Side-chain changes in a minibinder against a thermonuclease family protein

A loop tyrosine, flanked by an arginine and an aspartate, was the landmark of the site on the target, a thermonuclease family protein from Hyphomicrobiales. All structures and binding effects described here were computed, and none were measured.

Target sequence: MPATGARDDDQSKFLPFPSEAQFETGDTWISSGRRYRLYGLQSCLRGTNITVSAGVVRDCGELDLIMVQALIRDTRPVCATIKDLDQNNAVVACQTTTGQHRYDLATYMIAQGWGFAAVDGAGRLIVPGYRTAEEAARSARAGLWAYPDMPHPVAFLTQQARTQR

Starting binder, 80 residues: DELEELIKIMIIEFFVLAEMYIRAKKKGNKKLMKLVKDVAEEEFEEIGEERKEKSSDKMSEEFRPVFNKMKKAFKSLFKN

A model of the two together, with the target as the first chain:
């Protein structure tokens, strides 16, 4: 018989993305009273602007949120908890299920231009590999990278942290 | 526990970099292939140096064989 028990244990740790998730941002949602954050990914920030066409300005965080929800609907991801921060907050990693192969959801989101490689409090990349997905999106002008005035959220947050010292 | 978290994170790192390399290769994007390779080599070197500094604790001893296996697999991927 195959070694399905070992793979079943791996897959039993992954649960479907909750269909009733209430998104706060493109990287954070609420489900059943608990807040979940996608590991290593930073969404564009609410309250920052992009010019999507001549004379048309949109909130970067809101546009990102809309497109992330469409991506999640289309990829039907499964998620596993990396760590529980407390009883009400968890960090998760997700994988897509609708393609020929499982892909890391955050990698897909970043490569499509709807996410960014997050940094920690010391300014170091949380997942260094996401830098490569971000470069792919940047060079292709994918998603948010199509807008020249796009306010990169990691640069913005890093500047705010330094000025608050 | 901490070991389980570290292994999950390392698996994510390997998965991400392998996916990006394969996709870059399919598209013939040699510049991106080089970036992925450079990031991977830097990442695994930094992880290896960090574990040397903590080589005497039990968690580092259990982590190292998994890390070395993944590093070897990744080097094999780059040869293709």
């Amino acid at each position: 018989m195959p070694a399905t028990g070992a793979r079943d244990d791996d897959q039993s740790k992954f649960l479907p993305f909750p269909s009733e998730a209430q998104f706060e941002t493109g990287d954070t949602w609420i489900s059943s009273g608990r807040r979940y954050r996608l590991y290593g990914l930073q969404s564009c920030l609410r309250g920052t602007n992009i010019t999507v066409s001549a004379g048309v300005v949109r909130d970067c965080g809101e546009l990102d949120l809309i497109m992330v929800q469409a991506l999640i609907r289309d990829t039907r991801p499964v998620c596993a908890t990396i760590k529980d921060l407390d009883q009400n907050n968890a960090v998760v990693a997700c994988q897509t299920t609708t393609g020929q192969h499982r892909y890391d959801l955050a990698t897909y989101m970043i490569a499509q231009g709807w996410g960014f490689a997050a940094v920690d409090g010391a300014g170091r990349l949380i997942v260094p590999g996401y830098r490569t997905a971000e470069e792919a999106a940047r060079s292709a002008r994918a998603g948010l990278w199509a807008y020249p005035d796009m306010p990169h959220p990691v640069a913005f947050l890093t500047q705010q942290a330094r000025t608050q010292r | 526990d901490e070991l389980e978290e570290l292994i999950k994170i390392m698996i994510i790192e390997f998965f991400v970099l392998a996916e990006m390399y394969i996709r870059a290769k399919k598209k013939g994007n040699k510049k991106l292939m080089k970036l992925v390779k450079d990031v991977a080599e830097e990442e695994f070197e930094e992880i290896g140096e960090e574990r040397k500094e903590k080589s005497s604790d039990k968690m580092s001893e259990e982590f190292r064989p998994v890390f070395n296996k993944m590093k070897k697999a990744f080097k094999s991927l780059f040869k293709n």

The binder's first helix ran from the target's strand residues Thr81 to Lys83 across to the loop bearing that tyrosine, Tyr103. Its first and second helices both met the target helix around Thr132. Each step was made on the best design so far, called the current lead.

Step 1 changed Glu13→Ala, Phe15→Met and Glu19→Asn in the first helix, and the model rated the variant far less likely to bind than the start. It could not be placed reliably on the target. Binder Phe15 and Glu19 had both lain against target Tyr103, while Glu13 had grazed target Ile126 to Pro128, so two patches were disturbed together.

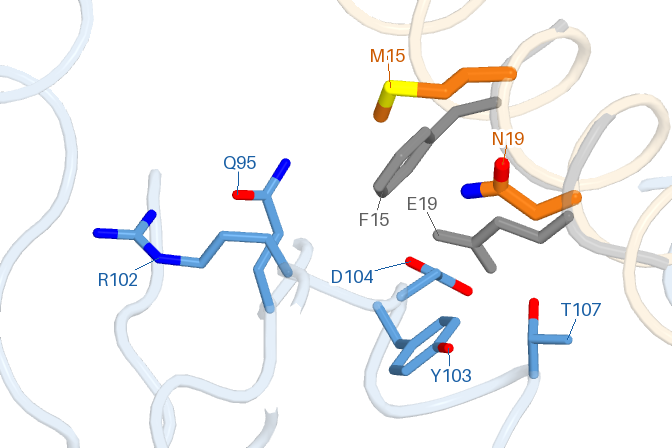
Glu19→Asn and Phe15→Met near target Tyr103 and Asp104, with old side chains gray, new ones orange and target residues blue. Throughout, dashed lines are the polar contacts of just the one model drawn; the text counts only contacts that most of the models share.

Step 2 combined Ile9→Ser, Arg23→Phe and Leu35→Trp. Predicted binding became far less likely, with no dependable pose. Binder Ile9 had rested on target Tyr39 and Ile82, and Leu35, in the second helix, on target Thr132 and Glu135. Serine may have given up nonpolar contact, or tryptophan may have been too bulky.

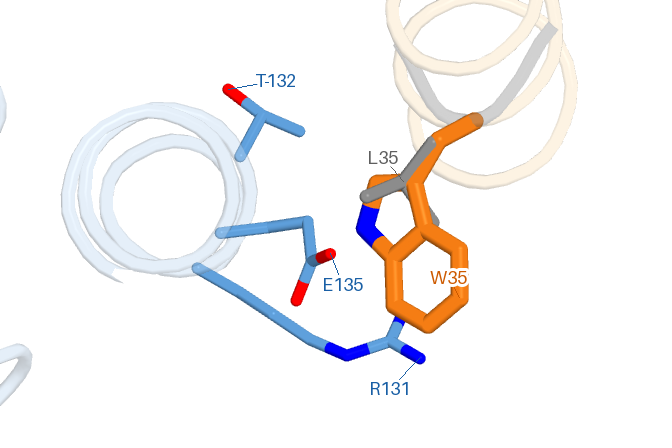
Leu35→Trp beside target Arg131, Thr132 and Glu135.

With Lys8→Arg and Glu19→Arg, step 3 came out far less likely to bind in the model, its position uncertain. Binder Lys8 and Glu19 had hydrogen-bonded to the backbone of target Thr81 and Asp104, respectively. Such bonds need close geometric agreement, which arginine's larger end group may have upset.

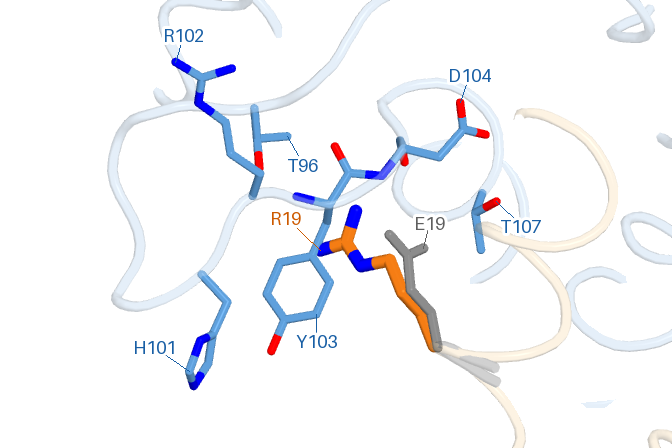
Glu19→Arg with target Arg102, Tyr103 and Asp104.

Step 4 paired Glu19→Gln with Met20→Thr, and the computed likelihood of binding fell sharply. Glutamine removed a charge beside target Tyr103, and threonine shortened a side chain that had reached target Thr107, Thr132 and Ala133. No trustworthy complex emerged to show which mattered.

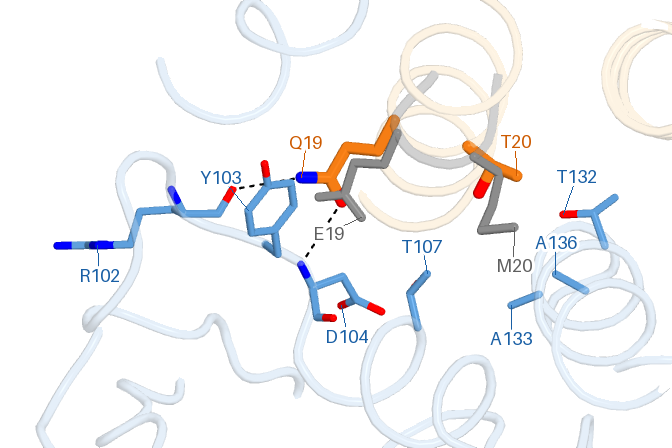
Glu19→Gln and Met20→Thr near target Tyr103, Thr107 and Thr132.

Glu5→Arg, Glu13→Tyr and Leu32→Pro made up step 5, which the model judged far less likely to bind and could not seat reliably. Binder Glu5 had touched target Lys83, where arginine risked repulsion. Binder Leu32 had met target Thr132, and proline may have distorted the second helix there.

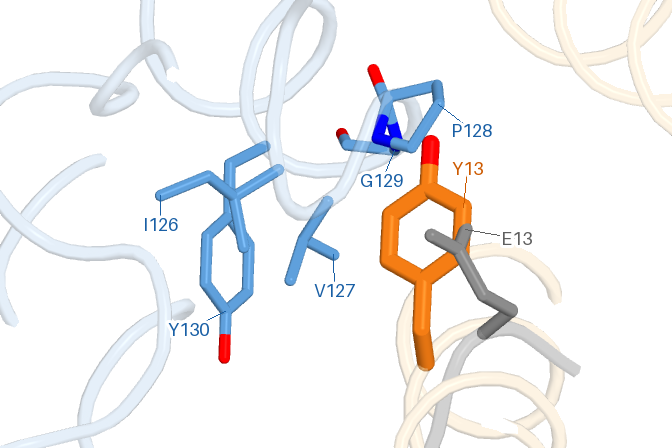
Glu13→Tyr alongside target Ile126 to Tyr130.

Step 6 introduced Glu13→Ile and Val16→Phe, leaving binding far less likely by prediction and the pose unresolved. Binder Val16 had nestled among target Asp104, Gly129 and Tyr130, where there was perhaps no room for a ring. Losing the glutamate could also have contributed.

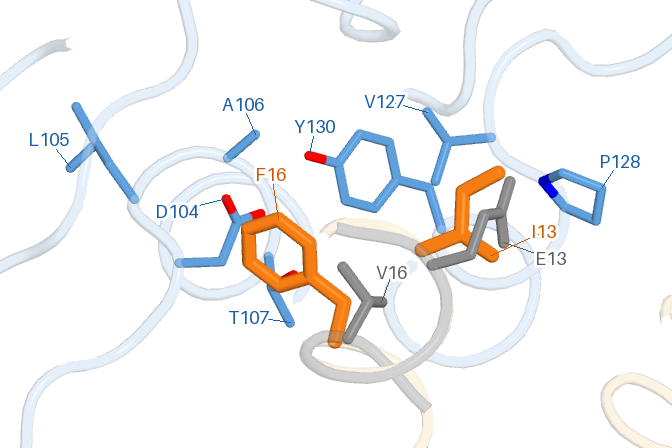
Val16→Phe and Glu13→Ile among target Asp104, Thr107, Pro128 and Tyr130.

After Leu35→Glu, Gly48→Glu and Asp57→Pro in step 7, the design was far less likely to bind, by the model, and had no settled placement. Of these binder positions, only 35 had steadily touched the target. An acid there may have repelled target Glu135, though proline in the third helix might equally have harmed the fold.

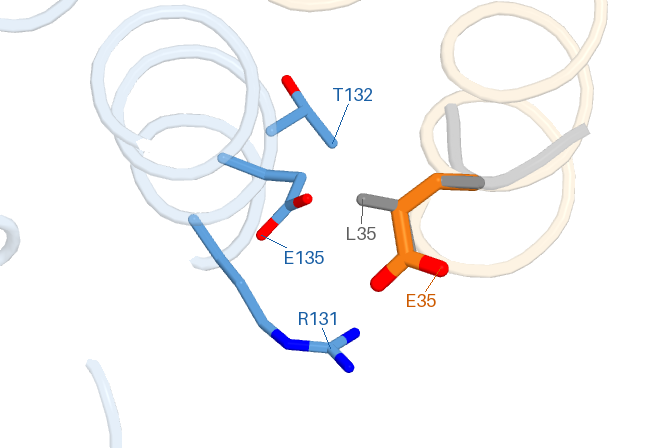
Leu35→Glu next to target Thr132 and Glu135.

Step 8 brought Leu3→Ile, Glu19→Asn and Asn80→Gln. The model found this design more likely to bind, and it became the current lead with all three changes. Like the glutamate, binder Asn19 leaned on target Tyr103 and hydrogen-bonded to the Asp104 backbone, while positions 3 and 80 had no lasting contact before or after. A shorter, neutral side chain may have suited the neighborhood of an aspartate, but the unchanged contacts did not explain the gain.

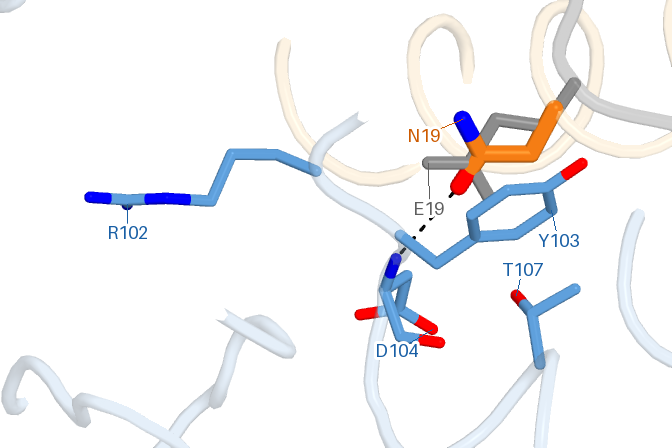
Glu19→Asn beside target Tyr103 and Asp104.

Step 9, Lys8→Leu with Glu13→Leu, was predicted far less likely to bind than the new lead and gave no reliable complex. In the lead, binder Lys8 touched target Ser12, and Glu13 skimmed target Val127 and Pro128. Leucine side chains offer neither charge nor hydrogen bonds, which one or both positions may have needed.

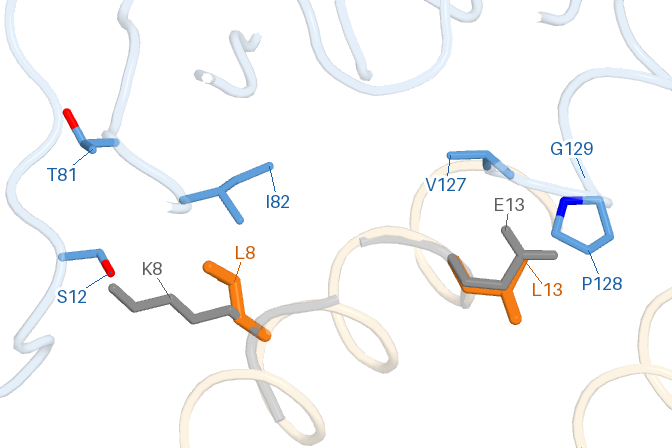
Glu13→Leu and Lys8→Leu with target Ser12, Thr81, Val127 and Pro128.

In step 10, Phe15→Tyr and Leu35→Asp greatly lowered the modelled likelihood of binding and left the pose in doubt. Binder Phe15 had fitted against target Gln95 and Arg102 to Asp104, where an added hydroxyl may have been awkward. The aspartate, as in step 7, risked placing like charge near target Glu135.

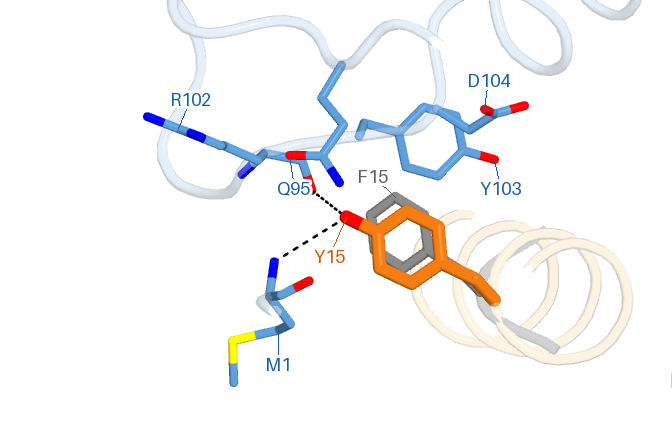
Phe15→Tyr near target Gln95, Arg102 and Tyr103.

Step 11 shortened two acids, Glu4→Asp and Glu43→Asp, and the model made binding far less likely, with no clear placement. Binder Glu4 had lacked a steady partner, and Glu43 had lain on target Pro128. Lost reach or aspartate's weaker helix preference was plausible, but the contacts hardly accounted for so large a drop.

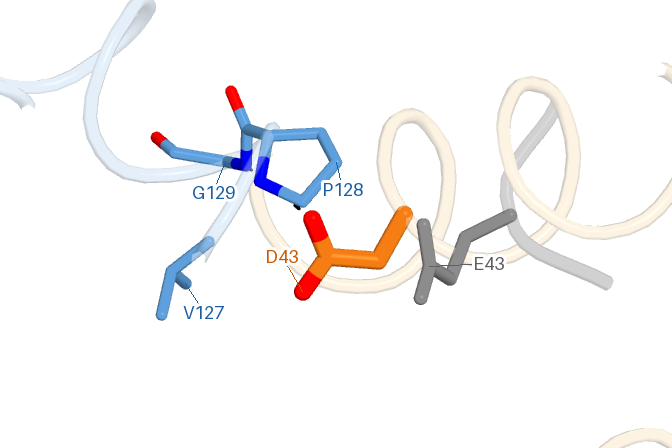
Glu43→Asp by target Val127, Pro128 and Gly129.

Phe15→Met and Arg23→Met, in step 12, left the design about as likely to bind by the model, so the current lead stayed. Binder Met15 kept the ring's target partners, Gln95 and Arg102 to Asp104, suggesting that a flexible nonpolar chain could serve there. Position 23 traded faint contact with target Tyr103, Ala111 and Gln112 for faint contact with Ala136.

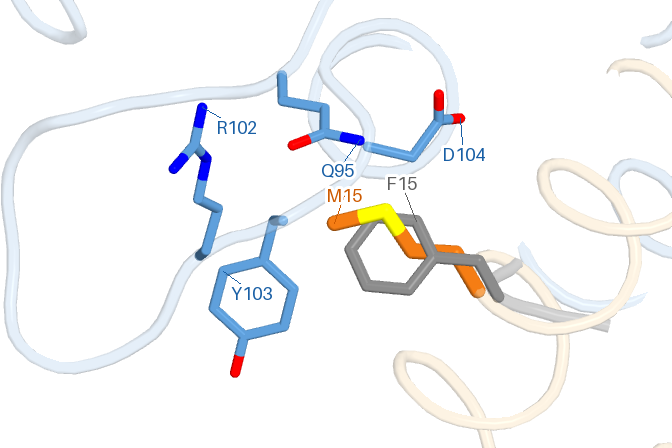
Phe15→Met with target Gln95 and Arg102 to Asp104.

Step 13 joined Val16→Ser to Met20→Thr. Binding was more likely by the model, and both changes entered the current lead. Binder Ser16 kept valine's contact with target Tyr130, left Asp104 and Gly129, and hydrogen-bonded to Thr107. Of methionine's target partners, Thr20 retained only Thr132. Elsewhere, binder Glu13 gained target Gly129 and Leu17 gained Thr132, while binder Leu32 lost Thr132 and Val39 lost Pro128. The smaller side chains may have let the first helix settle closer. Neither was tested alone, and Thr20 had been part of the step 4 loss, so its value may have depended on its neighbors.

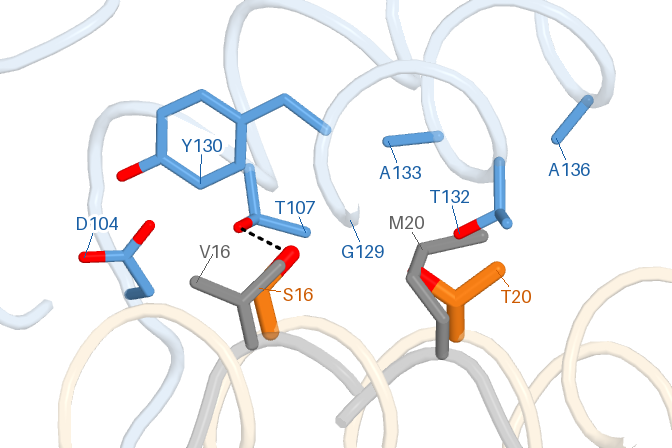
Val16→Ser and Met20→Thr near target Thr107, Tyr130 and Thr132.

Step 14 applied Lys8→Leu, Ile9→Met and Thr20→Phe, giving a variant computed to be far less likely to bind and without a credible pose. Leucine could not reproduce the hydrogen bond from binder Lys8 to the target Thr81 backbone. Methionine replaced a branched side chain on target Tyr39, and phenylalanine may have crowded target Thr132.

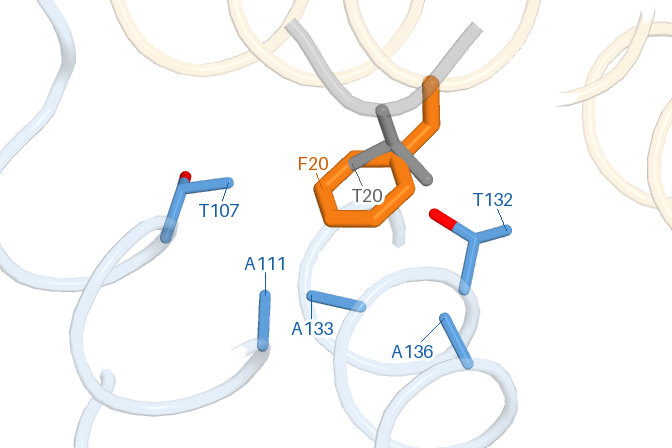
Thr20→Phe among target Thr107, Thr132 and Ala133.

For step 15 the changes were Glu13→Ala, Leu35→Tyr and Lys79→Asn, and the predicted chance of binding dropped steeply. The pose was unreliable. Binder Glu13 had by now lain along target Val127 to Gly129, hydrogen-bonding to the Gly129 backbone as alanine's side chain could not. Tyrosine added bulk by target Thr132, whereas binder Lys79 had held no steady contact.

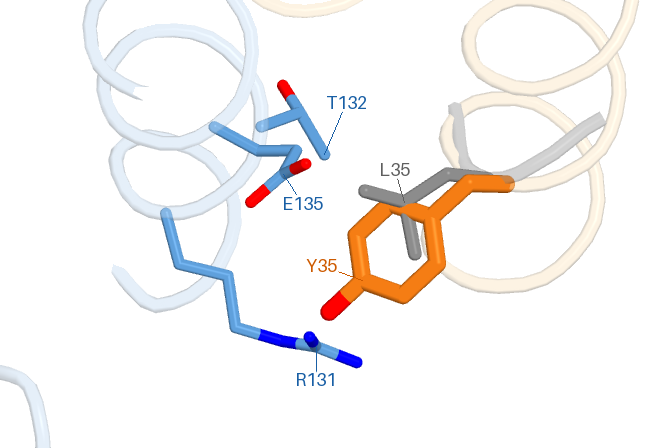
Leu35→Tyr beside target Arg131, Thr132 and Glu135.

Step 16 tried Leu35→Tyr with Ile22→Gly and was far less likely to bind, by the model. Binder Tyr35 kept target Thr132 and Glu135 and added Arg131. However, binder Glu13 lost target Gly129, Leu17 lost Thr132, and Glu4 came near the like-charged target Asp10. The ring may have shifted the binder, or glycine, though off the interface, may have loosened the first helix.

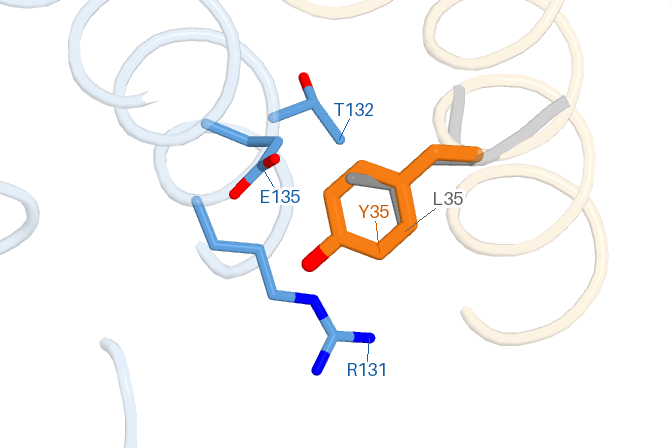
Leu35→Tyr with target Arg131, Thr132 and Glu135.

Phe15→Asn and Arg23→Ile followed in step 17, making predicted binding less likely. Binder Asn15 held none of the ring's contacts, probably being too short and polar. Binder Ile23 reached target Tyr103 and Lys26 hydrogen-bonded to target His101, but these apparently did not compensate. Binder Ile12 also lost target Tyr39.

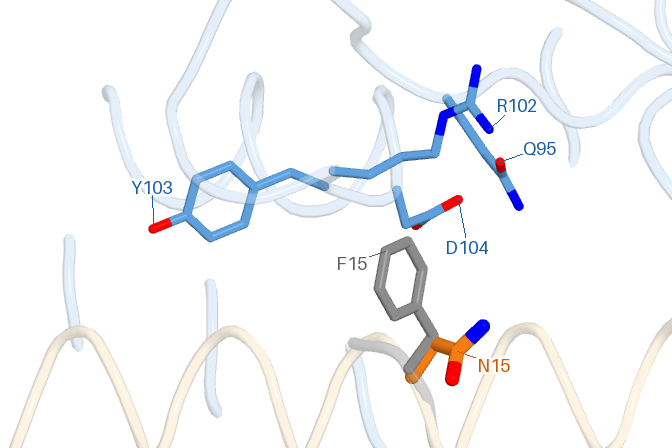
Phe15→Asn near target Gln95, Arg102 and Tyr103.

Step 18 combined Asp1→Ser and Phe15→Met, and the modelled likelihood of binding was about unchanged, so neither was kept. Binder position 1 had no steady contact either way, and Met15 again preserved phenylalanine's partners. Binder Ile12 lost target Tyr39 here too, suggesting that this loss alone had not caused the decline in step 17.

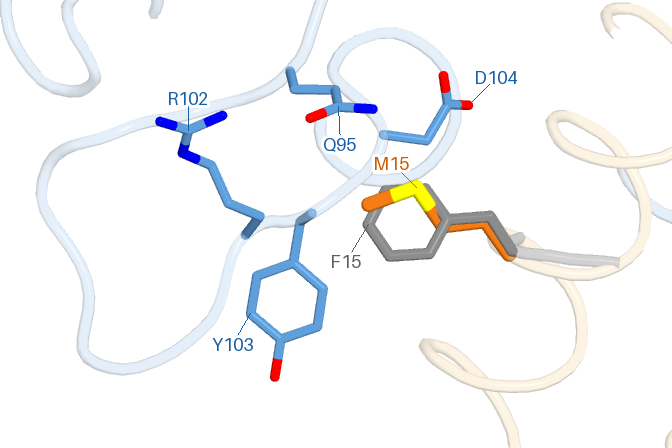
Phe15→Met beside target Gln95, Tyr103 and Asp104.

The best design overall came from step 13 and carried Leu3→Ile, Val16→Ser, Glu19→Asn, Met20→Thr and Asn80→Gln. By the model, it was far more likely to bind than the start, and its interface was predicted with confidence.

Final binder: DEIEELIKIMIIEFFSLANTYIRAKKKGNKKLMKLVKDVAEEEFEEIGEERKEKSSDKMSEEFRPVFNKMKKAFKSLFKQ

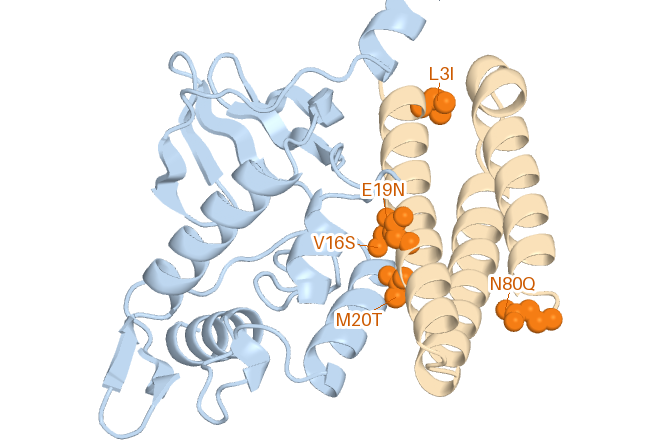
The whole final complex, with the target pale blue, the binder pale orange and side chains that differ from the start as orange spheres.

For this target, the predictions favored a first helix with small polar side chains at its center: Ser16 bonding to target Thr107, Asn19 to the Asp104 backbone, and Thr20 resting on Thr132, although each arrived with other changes. They favored a sizeable nonpolar residue, phenylalanine or methionine, at binder position 15 against the Tyr103 loop. The best design also kept Ile9 and Ile12 on the target patch around Tyr39 and Ile82, and Lys8 and Glu13 bonded to the target backbone. From the second helix, Leu35, Val36 and Val39 surrounded target Thr132, and Glu43 reached Pro128.

The predictions disfavored designs that replaced binder Lys8 or Glu13, put aromatic rings at 16, 20 or 35, placed an acid at 35 or asparagine at 15, or introduced proline or glycine within a helix. Each of these cautions was inferred from combined changes.